Engineer: An arginine on a strand, beside a valine and a leucine, marks this site on a TonB C-terminal domain-containing protein from a Flavobacteriales bacterium.

The target is MKGLFAFCLTILSFVSLAQSSSDDILRRAEVMPVFQQCEDPNYADAPYPCTMKQLSDYIKAAVVLEETTGNITKCVISLVVEKDGSVSNVQLLRGVFVNAENEQEKLALENTLNTMITETVEGLNFVLPGYQNGEKSRVMLQLSASVNY

The starting minibinder, 67 residues long, is MDEYERYYIDALELYADEDDPREKAALLRLIMRYPEVADSEDEGEREAFFRELRDAIIARLERRARQ

Modelled complex:
């Protein structure tokens, strides 16, 4: 009896050590994070496309310059959705590209837009985090967004 | 950044711009599979997927360049 009990404890210890890496950032989770307007049960099987679209639309609406030239540019963003639904580790994998009259105006506008995008994303809160093995998880999301300039 | 990550980033951009539901679904499958395969220990699976990704992205970028 005691030997069997000790063997079971040893097995549970190995499982617990594997699960102790739950602070790892997942690139895919069993349940992906859910952004606002994506809680609808109709998205239960595919909430990730909804989250990418709603997040992209939110960024486009939030990043507004006082004066625009009526042009559109794109970026590619990486972020981590934390277990509490907050955002961390925001990076632009590909910053915006703009057309401007000279290199100095181009760089200034690109820096302005990249900063606005980063700050907008850093301030987000997701409705739900990711879940793995029934537990909240940290999940990396990567998406393209368009902004007006 | 390595070549396949650049194609993955291109896939994210192409997906966001794609209006054709079939093409958008095809791009989504590549995007969702990339993180599952990129760290796989199965070299044959990684190589086959990376060729598929590269070929799919190059073909789409070449069509855009002709427009």
């Amino acid at each position: 009896m005691k030997g069997l009990f000790a063997f079971c404890l040893t097995i549970l210890s190995f499982v617990s050590l594997a699960q102790s890496s739950s602070d790892d950032i997942l690139r895919r989770a069993e349940v992906m994070p859910v952004f606002q307007q994506c809680e609808d049960p109709n998205y239960a099987d595919a909430p990730y496309p909804c989250t990418m679209k709603q997040l992209s639309d939110y960024i486009k609406a939030a990043v507004v310059l006082e004066e625009t030239t009526g042009n559109i540019t794109k970026c590619v963003i990486s972020l981590v959705v934390e277990k509490d639904g907050s955002v961390s580790n925001v990076q632009l994998l590909r910053g915006v590209f703009v057309n401007a009259e000279n290199e100095q105006e181009k760089l200034a506008l690109e820096n302005t837009l990249n900063t606005m995008i980063t700050e907008t994303v850093e301030g987000l809160n997701f409705v739900l985090p990711g879940y793995q093995n029934g537990e909240k998880s940290r999940v990396m999301l990567q998406l393209s967004a368009s902004v007006n300039y | 950044m390595d070549e396949y990550e650049r194609y993955y980033i291109d896939a994210l951009e192409l997906y966001a711009d794609e209006d054709d539901p079939r093409e958008k679904a095809a791009l989504l499958r590549l995007i969702m599979r990339y993180p599952e395969v990129a760290d796989s220990e199965d070299e044959g699976e990684r190589e086959a997927f990376f060729r598929e990704l590269r070929d799919a992205i190059i073909a789409r970028l070449e069509r855009r360049a002709r427009q």

How do they meet?

Analyst: That arginine is the target's Arg94. The binder's first helix lies against it and nearby Val76, Leu93 and Gln142, while the second reaches the target's Arg27, Arg28, Tyr48 and Pro49. All structures and binding effects here are computed, with none tested by experiment.

Engineer: The first round pairs I9V and L12P in the binder. What happens?

Analyst: The modelled interaction gets much weaker. Ile9 originally rests on the target's Val76, Leu93 and Arg94, and Leu12 on Val76 and Gln142, but the variant cannot be placed reliably. Proline may disrupt the first helix, though the mutations aren't separated here.

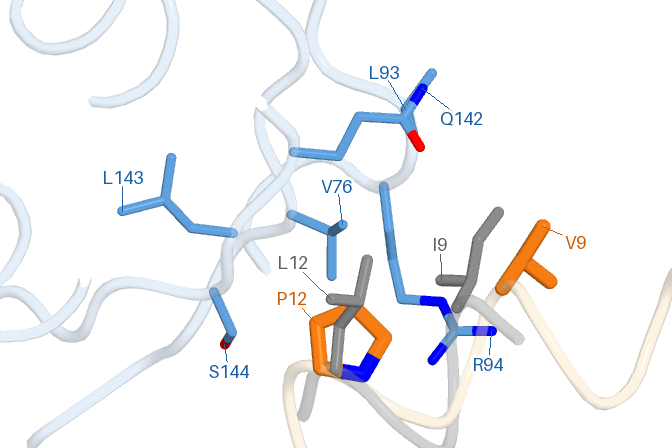
I9V and L12P overlaid on the earlier pose near Val76, Leu93, Arg94 and Gln142, with old side chains gray, new ones orange and target residues blue. These views use one predicted model apiece and draw its polar contacts as dashes; some don't hold up in repeat predictions, and the text doesn't count them.

Engineer: What about R6S with Y34L?

Analyst: That scores far below the start. Ser6, like Arg6, only grazes the target's Arg94. Leu34 gives up the tyrosine's faint touch on target Arg27, and binder Tyr8 loses its hydrogen bond to Gln142. These small changes don't readily explain such a drop.

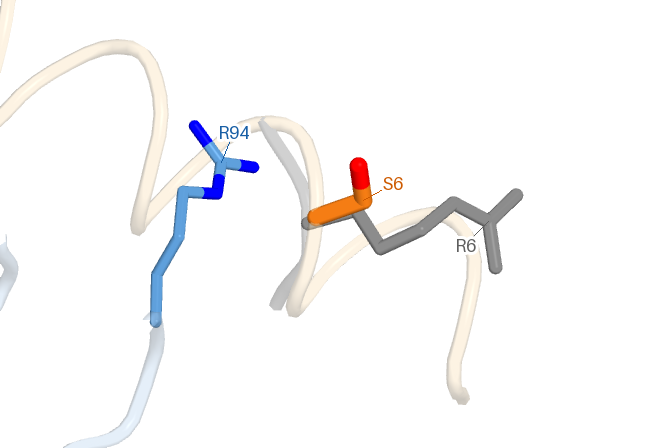
R6S beside the target's Arg94.

Engineer: And L28F, in the second helix?

Analyst: The predicted effect is positive, making this the running best. Leu28 lies against the target's Pro49, whereas Phe28 also reaches Tyr48 and Met52. The broader ring probably covers this hydrophobic patch more fully.

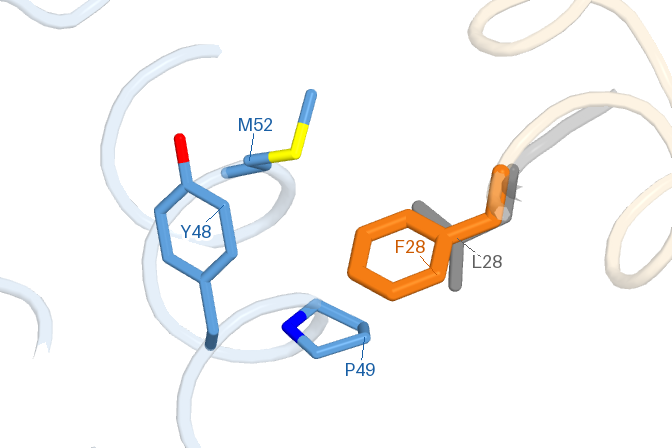
L28F with the target's Tyr48, Pro49 and Met52.

Engineer: With Phe28 kept, what does R6E do?

Analyst: It scores level with the running best and isn't adopted. Reversing the charge turns a glancing contact with target Arg94 into a salt bridge, but binder Phe28 loses touch with Met52. Arg94 already pairs with the binder's Asp10 and Glu13, so another acid may add little.

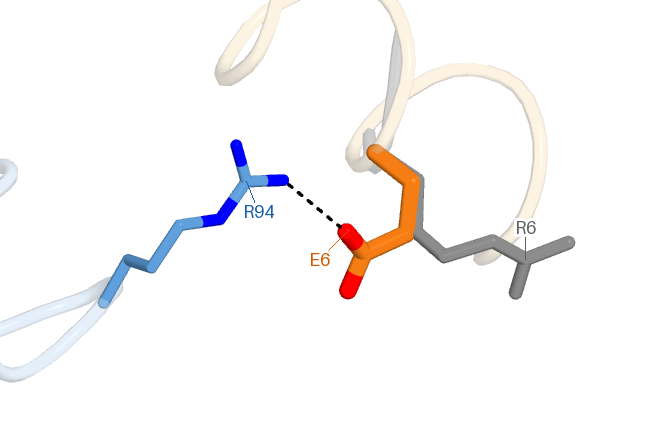
R6E beside the target's Arg94.

Engineer: How do P35N and L53F fare together?

Analyst: The predicted effect is neutral, so neither stays. Pro35 sits against the target's Arg27 and Arg28; Asn35 keeps only Arg27, adding a hydrogen bond to it. Binder Tyr8 gains packing on Gln142. Position 53, in the third helix, has no lasting target contact either way.

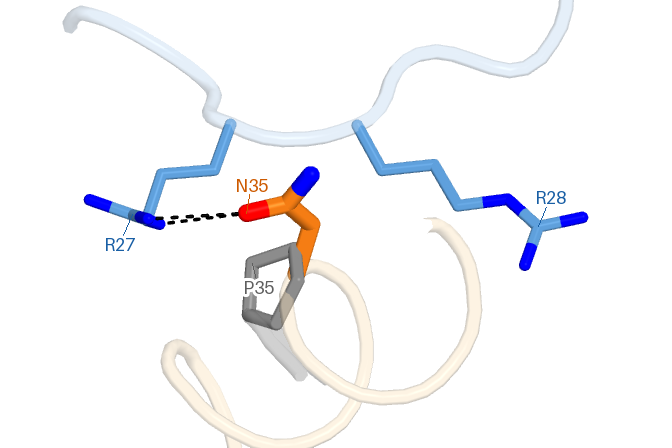
P35N with the target's Arg27 and Arg28.

Engineer: What comes of I58D?

Analyst: The modelled interaction is essentially unchanged, and the running best stands. Neither isoleucine nor aspartate at this third-helix position engages the target.

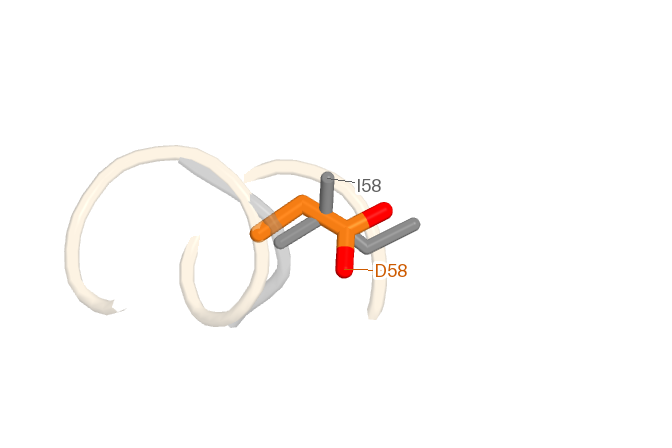
I58D, with no target residue close enough to draw.

Engineer: And I9Y?

Analyst: It scores far below the running best. Tyr9 retains the target's Val76 and Leu93 but loses Arg94. Binder Leu12 leaves Val76 and picks up Leu143, while Glu13 gains Ser144. The bulky ring seems to shift how the first helix sits.

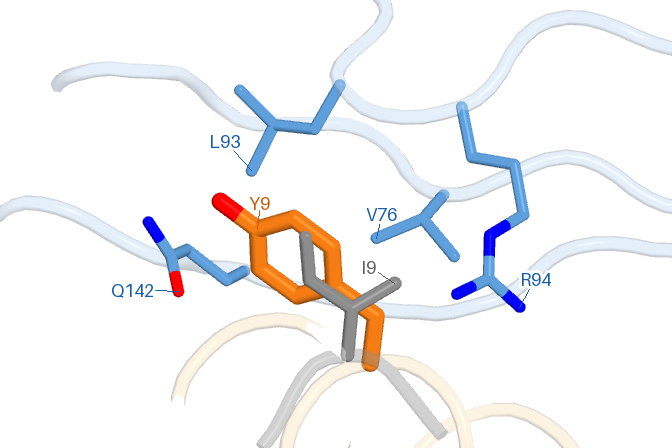
I9Y with the target's Val76, Leu93, Arg94 and Gln142.

Engineer: The next round combines A16D and P35Q. What follows?

Analyst: The modelled interaction gets stronger, and both mutations join Phe28 in the running best. Ala16 hardly reaches the target's Ser144; Asp16 packs against it and hydrogen-bonds to Ser56. Gln35 keeps proline's contact with Arg28, drops Arg27 and hydrogen-bonds to Tyr48, which binder Met32 no longer touches. The binder's Ala38 and Asp39 now meet Arg27, Asp39 through a salt bridge. Polar groups finding hydroxyl partners could explain the gain, but neither mutation can claim it alone.

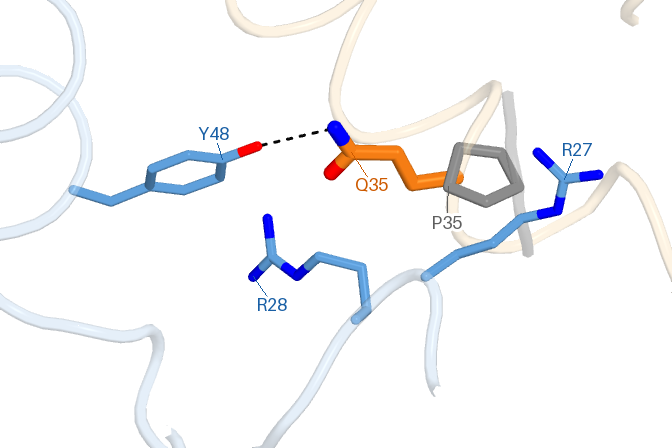
P35Q with the target's Arg27, Arg28 and Tyr48.

Engineer: On that design, what about I9V with R64Q?

Analyst: The score barely moves, so neither is kept. Val9 preserves isoleucine's contacts with the target's Val76, Leu93 and Arg94. Position 64 makes no steady contact before or after, and binder Met32 slips off Arg28. Valine looks tolerable, which points to proline as the trouble in the first round.

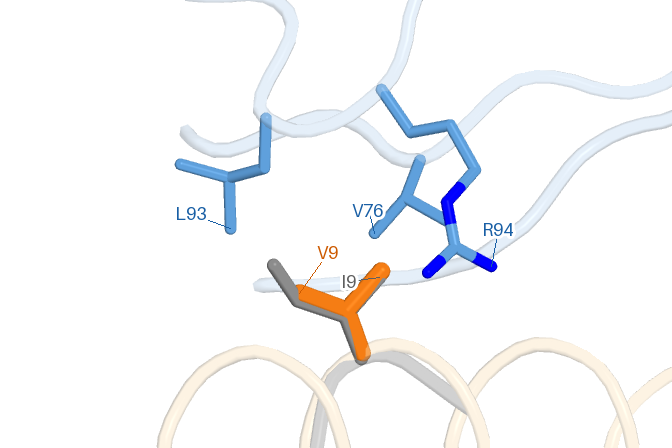
I9V with the target's Val76, Leu93 and Arg94.

Engineer: And R64Y alone?

Analyst: Its predicted effect is negligible, and Arg64 stays. In this design, neither side chain at that third-helix position holds on to the target.

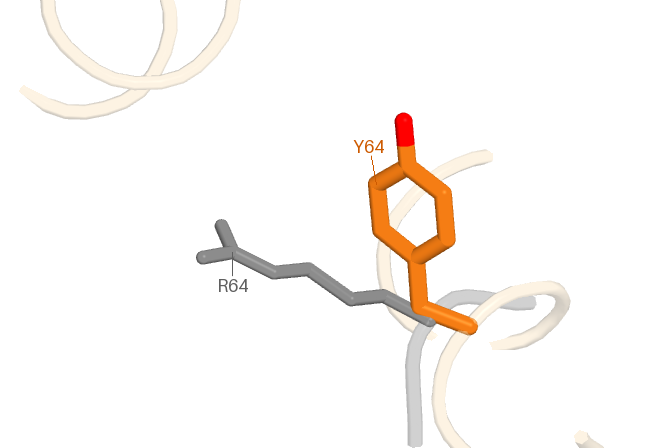
R64Y, with the old binder overlaid on the new pose and no target residue near enough to show.

Engineer: What do L12Q and E36N give?

Analyst: A strongly negative predicted effect. No dependable binding pose emerges. Leu12 packs against the target's Val76 and Gln142, while Glu36 by now only brushes Arg28. A polar amide replacing leucine is the likelier cause, though both changed.

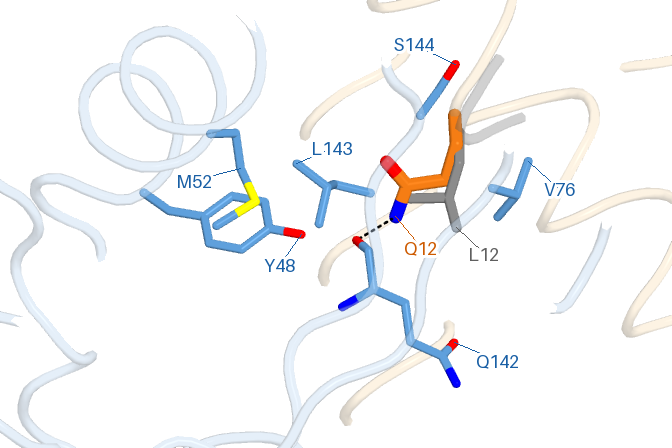
L12Q near the target's Met52, Val76, Gln142 and Ser144.

Engineer: How about L12G with Y34K?

Analyst: The pair scores far below the running best, and the model is unsure where it sits. Glycine removes the side chain that meets target Val76 and Gln142, and tends to loosen helices. Lys34 could also repel the target's Arg27, which Tyr34 skims, so blame is uncertain.

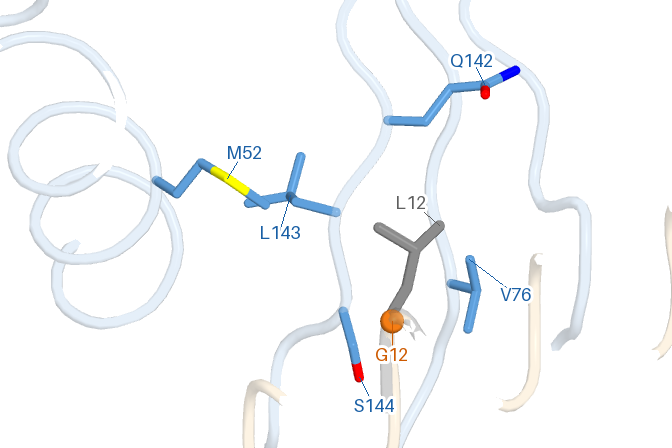
L12G overlaid on the earlier pose near the target's Met52, Val76 and Gln142.

Engineer: What does L12E do by itself?

Analyst: The modelled interaction becomes far weaker, with no trustworthy pose. Changing Leu12 is therefore enough to cause this. Burying a carboxylate against the target's Val76, where leucine sits, would presumably be costly.

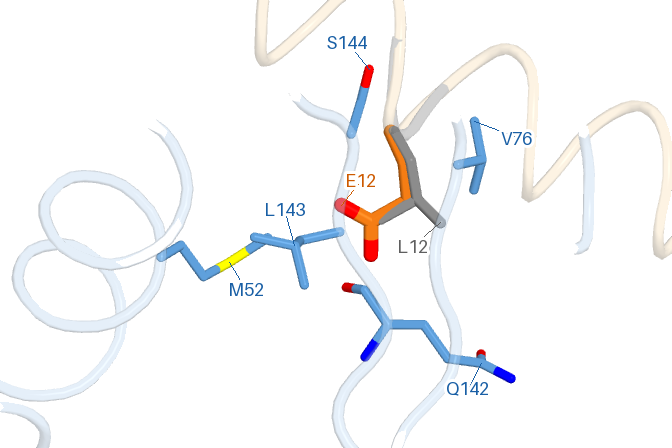
L12E overlaid on the earlier pose near the target's Val76, Gln142 and Leu143.

Engineer: And R6E together with D16A?

Analyst: They score about even with the running best, which stays. Glu6 again forms a salt bridge with target Arg94, while Ala16 loses the Ser56 hydrogen bond and scarcely meets Ser144. Binder Gln35 trades Arg28 for Arg27, and Glu36 settles against Arg28. Asp16 may be dispensable, or Glu6 may offset its loss.

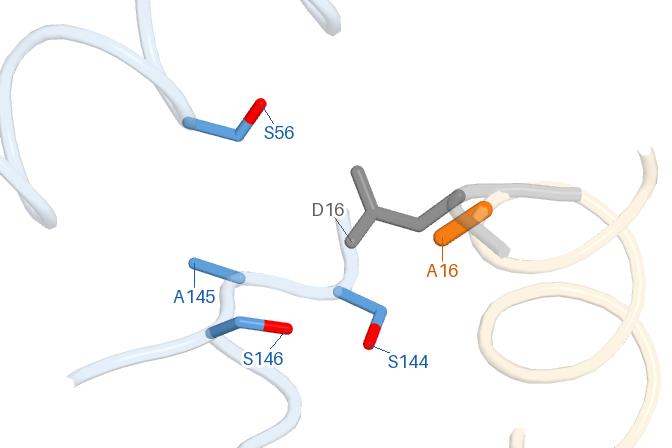
D16A with the target's Ser56, Ser144, Ala145 and Ser146.

Engineer: What about L12A?

Analyst: The predicted effect is sharply negative, and the binder's placement becomes uncertain. Alanine is nonpolar and suits helices, so the likely problem is size: a methyl group cannot fill leucine's space against target Val76 and Gln142.

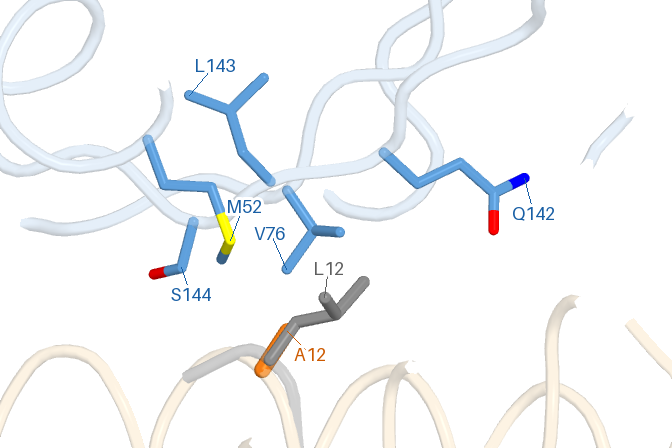
L12A near the target's Met52, Val76 and Gln142.

Engineer: And A38V?

Analyst: The modelled interaction stays much the same, so Ala38 remains. Both side chains lean on the target's Arg27. Binder Asp16 gains a salt bridge with Lys74 while Met32 loses Arg28, with no apparent net benefit.

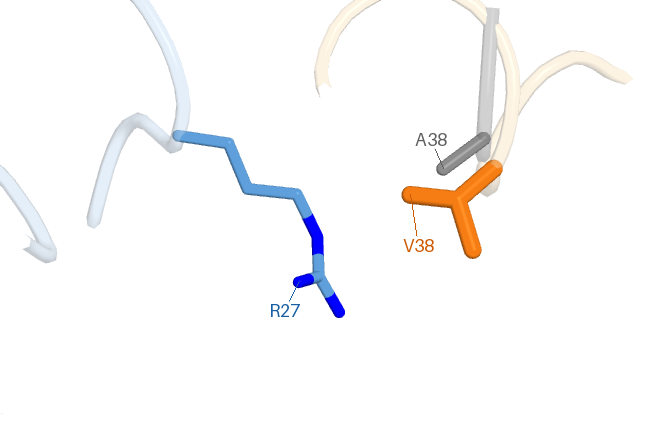
A38V beside the target's Arg27.

Engineer: Which design comes out best overall?

Analyst: The one carrying A16D, L28F and P35Q. It scores above the start, and its predicted interface is confident.

Its sequence is MDEYERYYIDALELYDDEDDPREKAALFRLIMRYQEVADSEDEGEREAFFRELRDAIIARLERRARQ

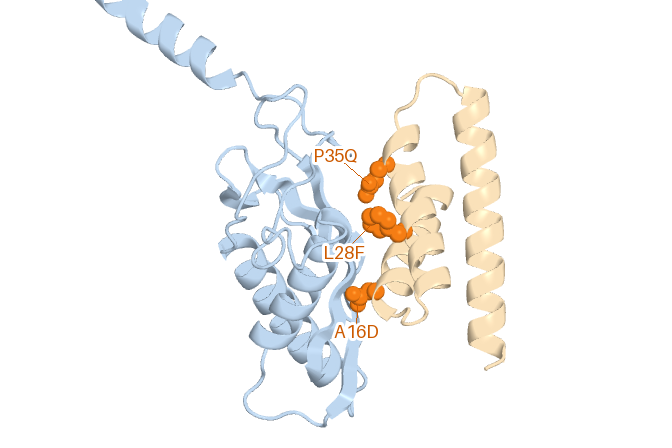
The final complex, with the target pale blue, the binder pale orange and side chains that differ from the start as orange spheres.

Engineer: So what does this target want from a binder?

Analyst: The predictions favor aliphatic side chains from the first helix against the target's Val76: leucine at binder position 12, and isoleucine or valine at 9. Around them, the modelled interface has binder Asp10 and Glu13 pairing with target Arg94, Asp17 with Lys74, Tyr8 hydrogen-bonding to Gln142, and Tyr15 resting on Met52.

They also favor phenylalanine at binder position 28, over the target's Tyr48, Pro49 and Met52. Asp16 and Gln35 help as a pair, reaching target Ser56 and Tyr48, with binder Asp39 meeting Arg27. The third-helix mutations and an extra acid near Arg94 bring no predicted gain.

The predictions argue against tyrosine at binder position 9, and against small, polar, charged or helix-breaking replacements for Leu12. Binder Tyr34 is prudent to keep, since both variants replacing it fare poorly, although each carries another mutation.